Tuning a nanobody against an archaeal winged helix-turn-helix protein

The starting design is a nanobody (VHH) of 121 residues, set against an ArnR1-like winged helix-turn-helix domain-containing protein from Archaea. Every complex described here is a computer model, and every binding outcome is a prediction drawn from those models rather than a measurement.

Target sequence: MSKTELNEDQRSILKALYKLAEPSGCKAIGEASQLSWRSVMGKMRGLSSQGLVEKPEKGKYIISEKGKEEIS

Starting design: QVQLQESGGGLVQAGGSLRLSCAASGRDFSYLNMGWFRQAPGKEREFVAAIRSRGGSTNYADSVKGRFTISRDNAKNTVYLQMNSLKPEDTAVYYCAASYIDDFYNPKAYWGQGTQVTVSS

Folding the sequences together gives this model.
């Protein structure tokens, strides 16, 4: 299986980014994923290092192609 | 905000070719999935072709496979649709679309104004 070892919060963040469908900050992601913005911010380095999110603008994230595969 | 402008439409005889261009402005084009859709009078808008933001993988509607080619030039923020072996059934307004996700039917997708392609016999 190609699934990465993601916990439930990380999956919720990826699903939120997909639903938002635009570059989004940690507050918007938190609202869409039912997580505090601090929890979202704390997970972004890990998601980015795994290539699951990208940062097209300062403070804003999108789901990457690899990230989309993890939640499909 | 992303703005999209199509060009290259026109009148062409069956069997002919046209190349459509779509210039994108605003945000970094390299993060956007790009697509072409078309709509003939009285019909629903239908998918034609798409090209992914990274890696450039492509996808085509069955009705255009082997005749149409989508490509992108990230340095020029432009996507192209090369249309060969055109048929009267290809007559439509062609729309360029852009999205950060694979589903162009989301509320955040961007759409151009459209360019008319007319294929006569």
């Amino acid at each position: 299986m190609s699934k990465t070892e993601l916990n439930e919060d990380q999956r919720s963040i990826l699903k939120a980014l997909y639903k938002l469908a635009e570059p989004s900050g940690c507050k918007a992601i938190g609202e869409a994923s039912q997580l505090s913005w601090r929890s979202v911010m704390g997970k972004m380095r890990g998601l980015s290092s795994q290539g699951l999110v990208e940062k097209p603008e300062k403070g804003k994230y999108i789901i990457s192609e690899k990230g989309k595969e993890e939640i499909s | 905000q992303v703005q999209l402008q199509e060009s290259g439409g026109g009148l062409v005889q069956a069997g002919g070719s046209l190349r459509l261009s779509c210039a994108a402005s605003g945000r970094d084009f390299s993060y956007l999935n790009m697509g072409w859709f078309r709509q003939a009078p009285g019909k629903e808008r239908e998918f034609v072709a798409a090209i992914r933001s990274r890696g450039g993988s492509t996808n085509y509607a069955d009705s255009v496979k082997g005749r149409f080619t989508i490509s992108r030039d990230n340095a020029k923020n432009t996507v192209y649709l090369q249309m060969n072996s055109l048929k009267p059934e290809d007559t439509a307004v062609y729309y360029c679309a852009a999205s950060y996700i694979d589903d162009f039917y989301n509320p955040k997708a961007y759409w151009g104004q459209g360019t008319q392609v007319t294929v006569s016999s």

Residues are numbered sequentially along each chain, not by an antibody scheme. In CDR1, the binder's R27 forms a salt bridge with target E57, and Y31 rests on target E54, P56 and I62. In CDR2, R52 and R54 pair with target E65 and E54, respectively. In CDR3, Y100 lies against target E22, P23 and I62, and I101 against target Y18 and A21. Binder D102 forms a salt bridge with target K68 but sits near the like-charged E65, while binder K108 leans on target A21 and E22, pairing with the latter's charge.

All mutations are in the binder. Each mutant is built from, and compared with, the incumbent, the best design so far.

1. What does Y31F do in CDR1? The tyrosine rests on target E54, P56 and I62. The mutation is expected to make little difference, so the starting design stays. Phenylalanine touches the same residues, which suggests that the ring makes the contact and the hydroxyl adds little.

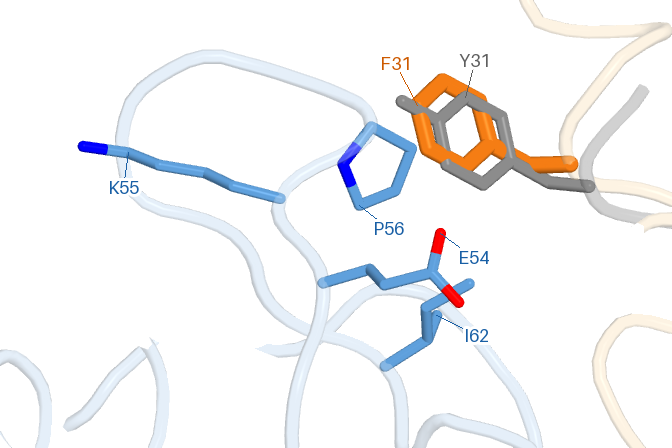
Y31F beside target E54, K55, P56 and I62, with the old side chain gray, the new one orange and the target's residues blue. Only one of the repeated predictions is pictured each time, with dashes for its possible hydrogen bonds; the text counts only contacts that most of the models share.

2. How does N106S fare in CDR3? The asparagine only grazes target A21. This mutation is expected to hurt, and it is dropped. The mutant cannot be placed on the target with confidence. So faint a contact hardly explains that, though the asparagine may help shape the loop.

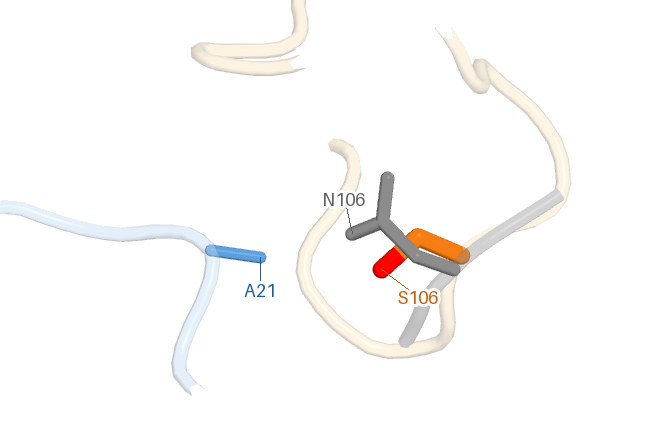
N106S beside target A21.

3. What follows from D103F, also in CDR3? The aspartate just brushes target Y18. The mutation is expected to hurt badly and is not kept. No reliable pose emerges. A bulky, nonpolar ring in place of a small, charged side chain may crowd this edge of the site or disturb the loop.

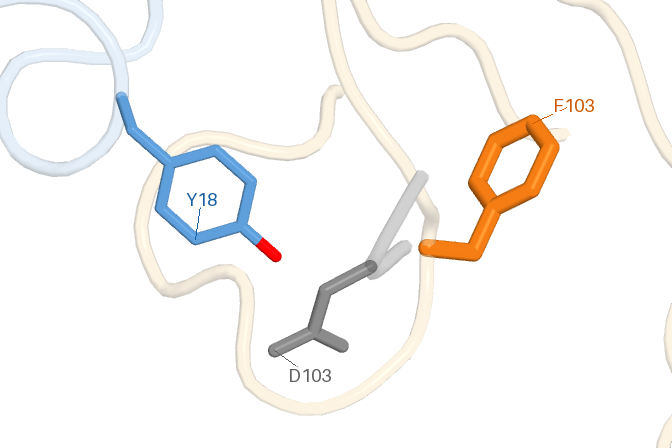
D103F beside target Y18.

4. What is the effect of R54S in CDR2? The arginine forms a salt bridge with target E54. Predicted binding is about level, and the incumbent stands. Serine loses the bridge and barely reaches target E65. The ion pair apparently adds little overall, as often happens where water competes for both charges.

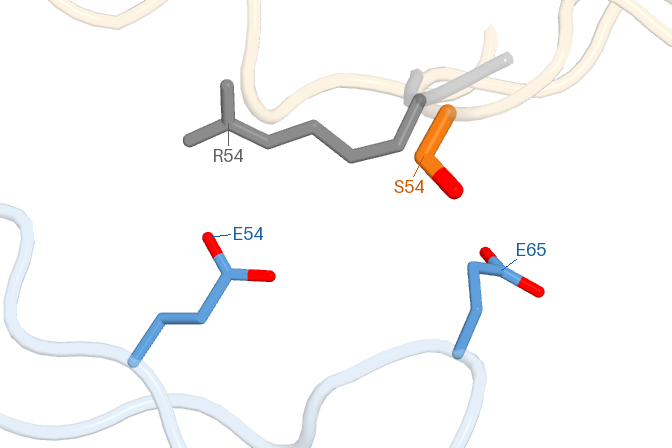
R54S with target E54 and E65.

5. What happens with R27I in CDR1? The arginine pairs with target E57. The mutation is expected to help, and this mutant becomes the incumbent. Isoleucine makes no lasting contact with the target, so the contacts do not explain the gain. The bridge seems dispensable, and the benefit may lie in how the loop settles.

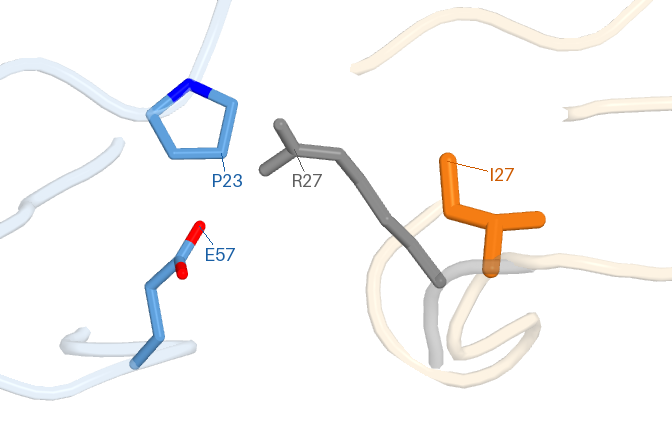
R27I with target P23 and E57.

6. How do S53A in CDR2 and D102S in CDR3 work together? In the incumbent, S53 grazes target E65 and D102 hydrogen-bonds to target Y18. The pair is expected to hurt, so neither is kept. A53 still grazes E65, while S102 only brushes target Y18 and K68. Losing the hydrogen bond is a plausible cause, since serine is shorter and uncharged, but neither mutation is tested alone.

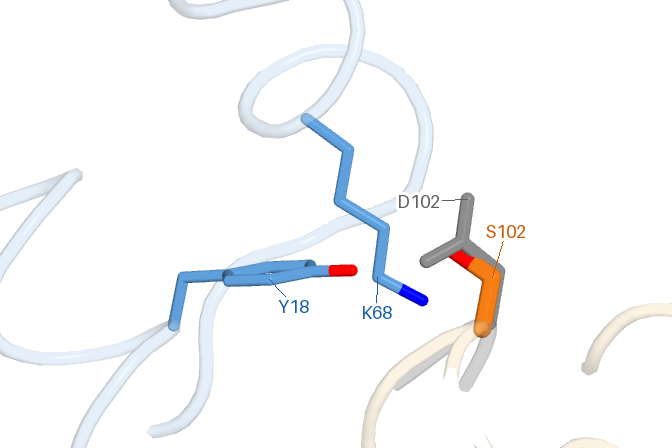
D102S with target Y18 and K68.

7. What comes of R54E in CDR2 with D103S in CDR3? R54 has its salt bridge to target E54, and D103 lightly touches target Y18. Together they are expected to hurt, and the incumbent is unchanged. The binder's new glutamate lies against target E65 and hydrogen-bonds to its backbone, but also comes close to the negative charge of target E54. S103 still skims Y18. Repulsion may outweigh the new contacts, although D103S could share the blame.

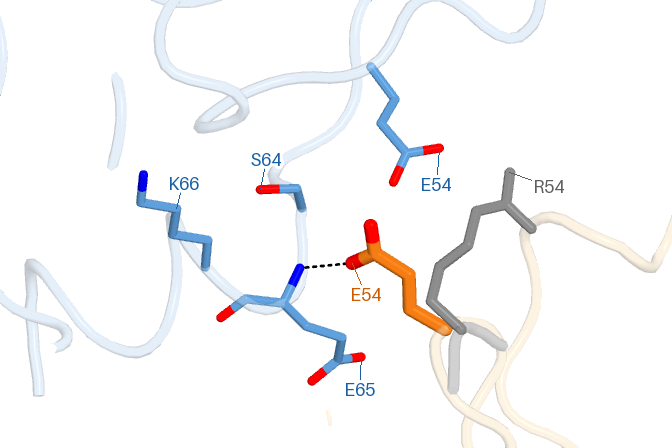
R54E among target E54, S64, E65 and K66.

8. Where does R52Y in CDR2 lead? The arginine lies along target E65 and forms a salt bridge with it. The swap is expected to hurt and is discarded. Tyrosine scarcely touches E65, and binder Y100 loses the contact with target A21 that it has in the incumbent. A long, flexible, positive side chain probably suits this glutamate better than a stiff, neutral ring.

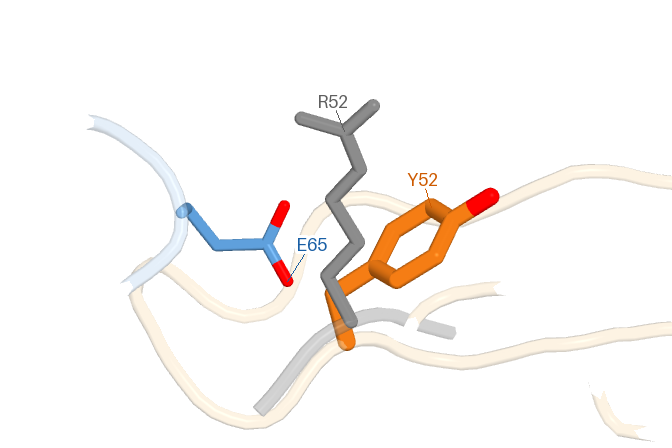
R52Y beside target E65.

9. What about Y31L in CDR1 with N106M in CDR3? Y31 covers target E54, P56 and I62, and N106 now rests against target A21. This mutant is expected to hurt binding severely, and it goes no further. Its position on the target is uncertain. Leucine lacks the flat face of a ring and methionine lacks asparagine's polar amide, so either or both could be responsible.

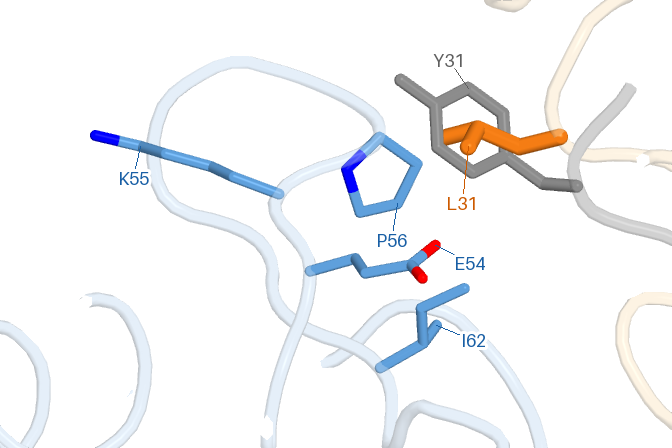
Y31L with target E54, K55, P56 and I62.

10. How does R54H in CDR2 combine with D103N in CDR3? R54 pairs with target E54, while D103 is barely in reach of target Y18. The combination is expected to help, and both mutations enter the incumbent. H54 hydrogen-bonds to target E54, and N103 keeps the faint touch on Y18. Histidine may offer a more compact partner for the glutamate, and asparagine removes a negative charge near a largely acidic site while keeping the same size. The credit cannot be divided between them.

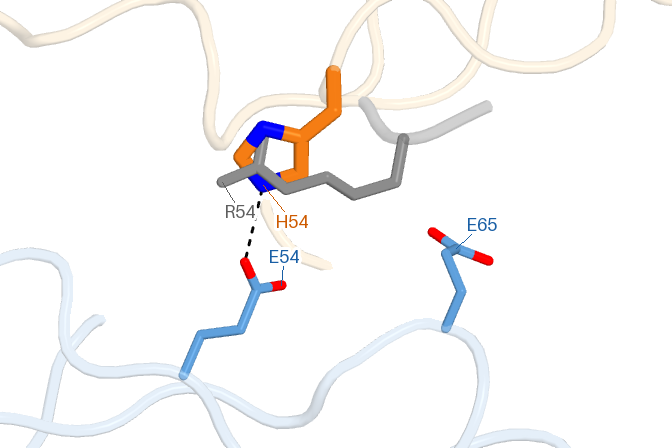
R54H with target E54 and E65.

11. What do I101S and N106S do to CDR3? I101 nestles against target Y18 and A21, and N106 also rests on A21. The mutations are expected to hurt a great deal and are left behind. The model finds no convincing placement. Shortening both side chains probably strips cover from A21, and N106S has already proved unfavorable alone in the starting design.

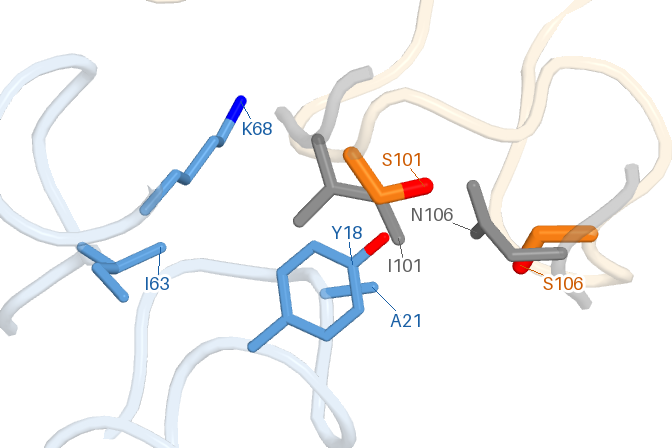
I101S and N106S with target Y18, A21, I63 and K68.

12. What does N33R bring to CDR1? The asparagine makes only glancing contact with target E65 and K68. This change is expected to help, and it is carried forward. Arginine lies against E65 and forms a salt bridge with it, though it also approaches the positive K68. Elsewhere, binder S53 gains a backbone hydrogen bond to E65, and binder D102 settles against target Y18. The longer reach and complementary charge seem to draw the interface together, outweighing any repulsion.

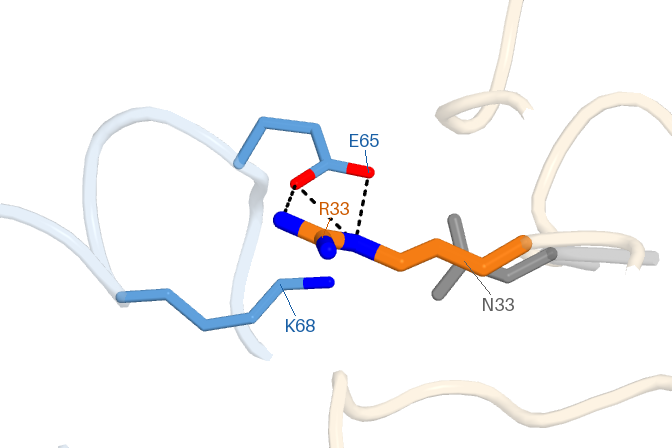
N33R with target E65 and K68.

13. How does I101S behave by itself in CDR3? The isoleucine still sits against target Y18 and A21. It is expected to hurt, so isoleucine stays. Serine barely meets target Y18, A21 and K68. With the mutation isolated, the likely lesson is that this nonpolar patch needs a hydrophobic side chain large enough to cover it.

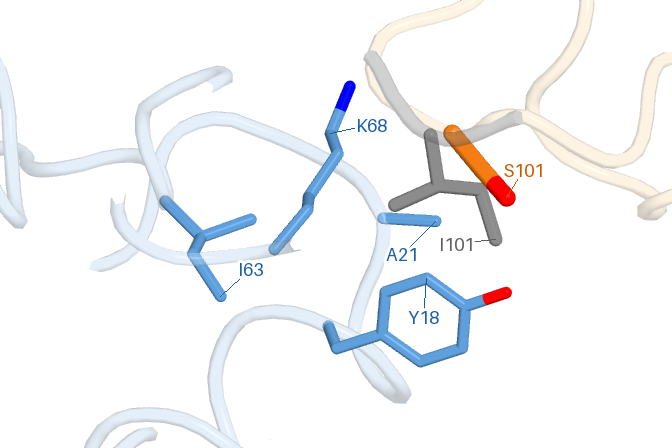
I101S with target Y18, A21, I63 and K68.

14. What results from Y31E in CDR1 plus D102S in CDR3? Y31 lies over target E54, P56 and I62, and D102 both rests on target Y18 and hydrogen-bonds to it. The pair is expected to hurt sharply and is set aside. No dependable pose is found. Glutamate would bring a negative charge toward target E54 in place of a ring, and serine may fall short of Y18, but their effects cannot be separated.

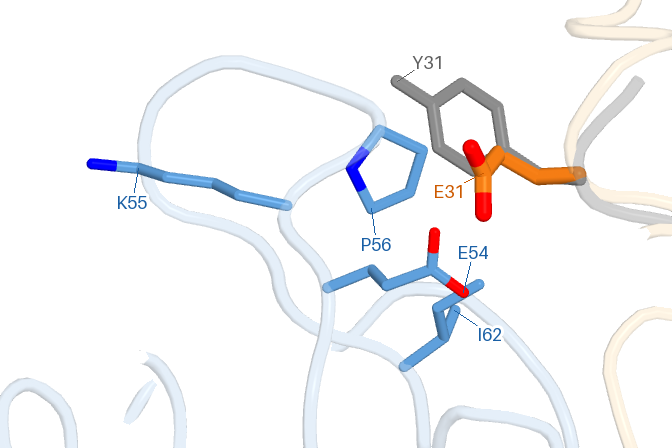
Y31E, laid onto the earlier design's pose, with target E54, K55, P56 and I62.

15. How does Y31F in CDR1 go with Y100H in CDR3? Y31 has its usual seat on target E54, P56 and I62. Y100 spans target A21, E22, P23 and I62, with a backbone hydrogen bond to target K68. These mutations are expected to hurt greatly, and the incumbent holds. The complex cannot be modeled confidently. Since Y31F alone changes little in the starting design, suspicion falls on the smaller, more polar histidine, although Y100H is never tested by itself.

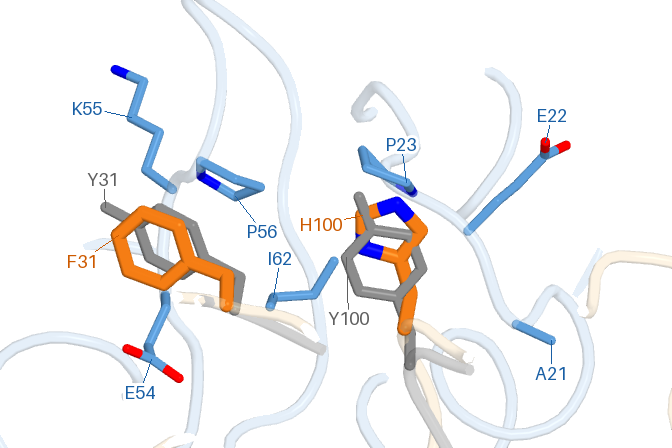
Y100H and Y31F, laid onto the earlier design's pose, with target A21, E22, P23, E54, P56 and I62.

16. What does S53E change in CDR2? The serine hydrogen-bonds to target E65 through both its backbone and its side chain. The mutation is expected to hurt and is not adopted. Glutamate gains a salt bridge with target K68 but presses against the like-charged E65, and the hydrogen bonds disappear. Binder R33 also stops resting on E65 and is no longer close to K68. The new bridge probably cannot repay the disruption around E65.

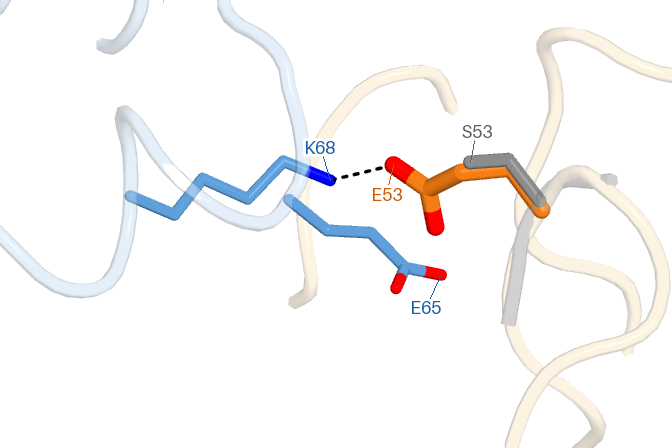
S53E with target E65 and K68.

17. What is the outcome of Y31D in CDR1 with R52H in CDR2? Y31 sits on target E54, P56 and I62, and R52 now lies along target E65 without a salt bridge. This pairing is expected to hurt heavily, so it is rejected. The mutant has no trustworthy pose. Aspartate would put a short, acidic side chain on a partly nonpolar, partly acidic patch, and histidine may not reach E65. Either could contribute.

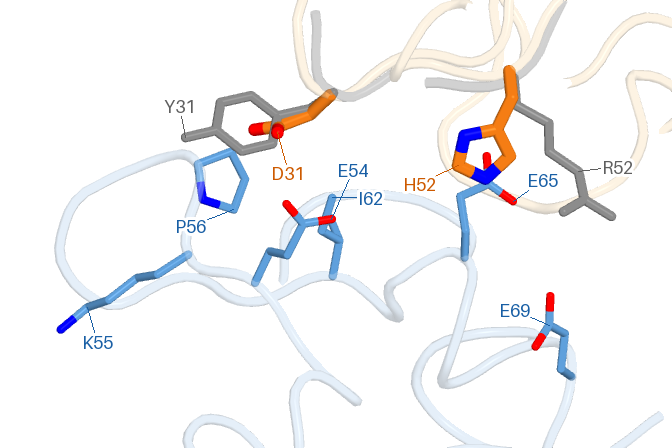
Y31D and R52H, laid onto the earlier design's pose, with target E54, P56, I62, E65 and E69.

The best design overall is the incumbent from mutant 12, carrying R27I, N33R, R54H and D103N. It is predicted to bind far better than the starting design, and its interface is modeled with confidence.

Final design: QVQLQESGGGLVQAGGSLRLSCAASGIDFSYLRMGWFRQAPGKEREFVAAIRSHGGSTNYADSVKGRFTISRDNAKNTVYLQMNSLKPEDTAVYYCAASYIDNFYNPKAYWGQGTQVTVSS

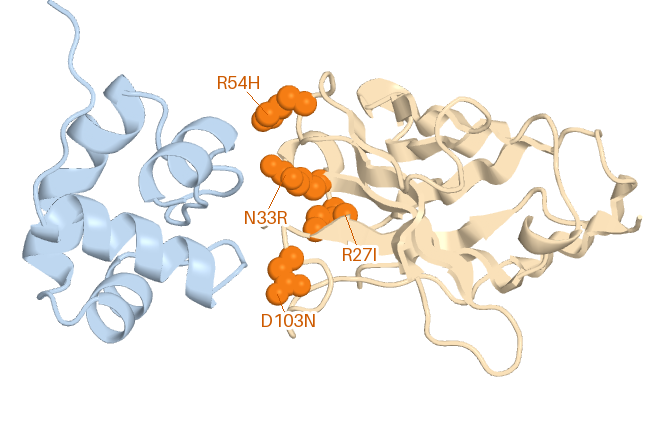
The whole final complex, with the target pale blue, the binder pale orange and the side chains that differ from the start shown as orange spheres.

What does this target want from a binder? The predictions favor aromatic and hydrophobic cover for its loops and the neighboring helix: a ring at binder position 31 over target E54, P56 and I62, tyrosine at 100 across target A21, E22, P23 and I62, and isoleucine at 101 against target Y18 and A21. Around the helical target residue E65, they favor arginines at binder positions 33 and 52 and a small hydrogen-bonding serine at 53. Binder H54 meets target E54 and D102 meets target Y18, though the evidence for both comes from paired mutations. Binder K108 pairs with target E22 but is never varied.

The predictions also favor keeping asparagine at binder position 106 and a small polar residue at 103. They weigh against new acidic side chains near target E54 or E65, a bulky ring at 103, and shrinking the residues that cover target A21. A salt bridge alone is a poor guide: those from binder positions 27 and 54 can go without predicted cost, while the one that comes with tighter contact around target E65 accompanies a predicted gain.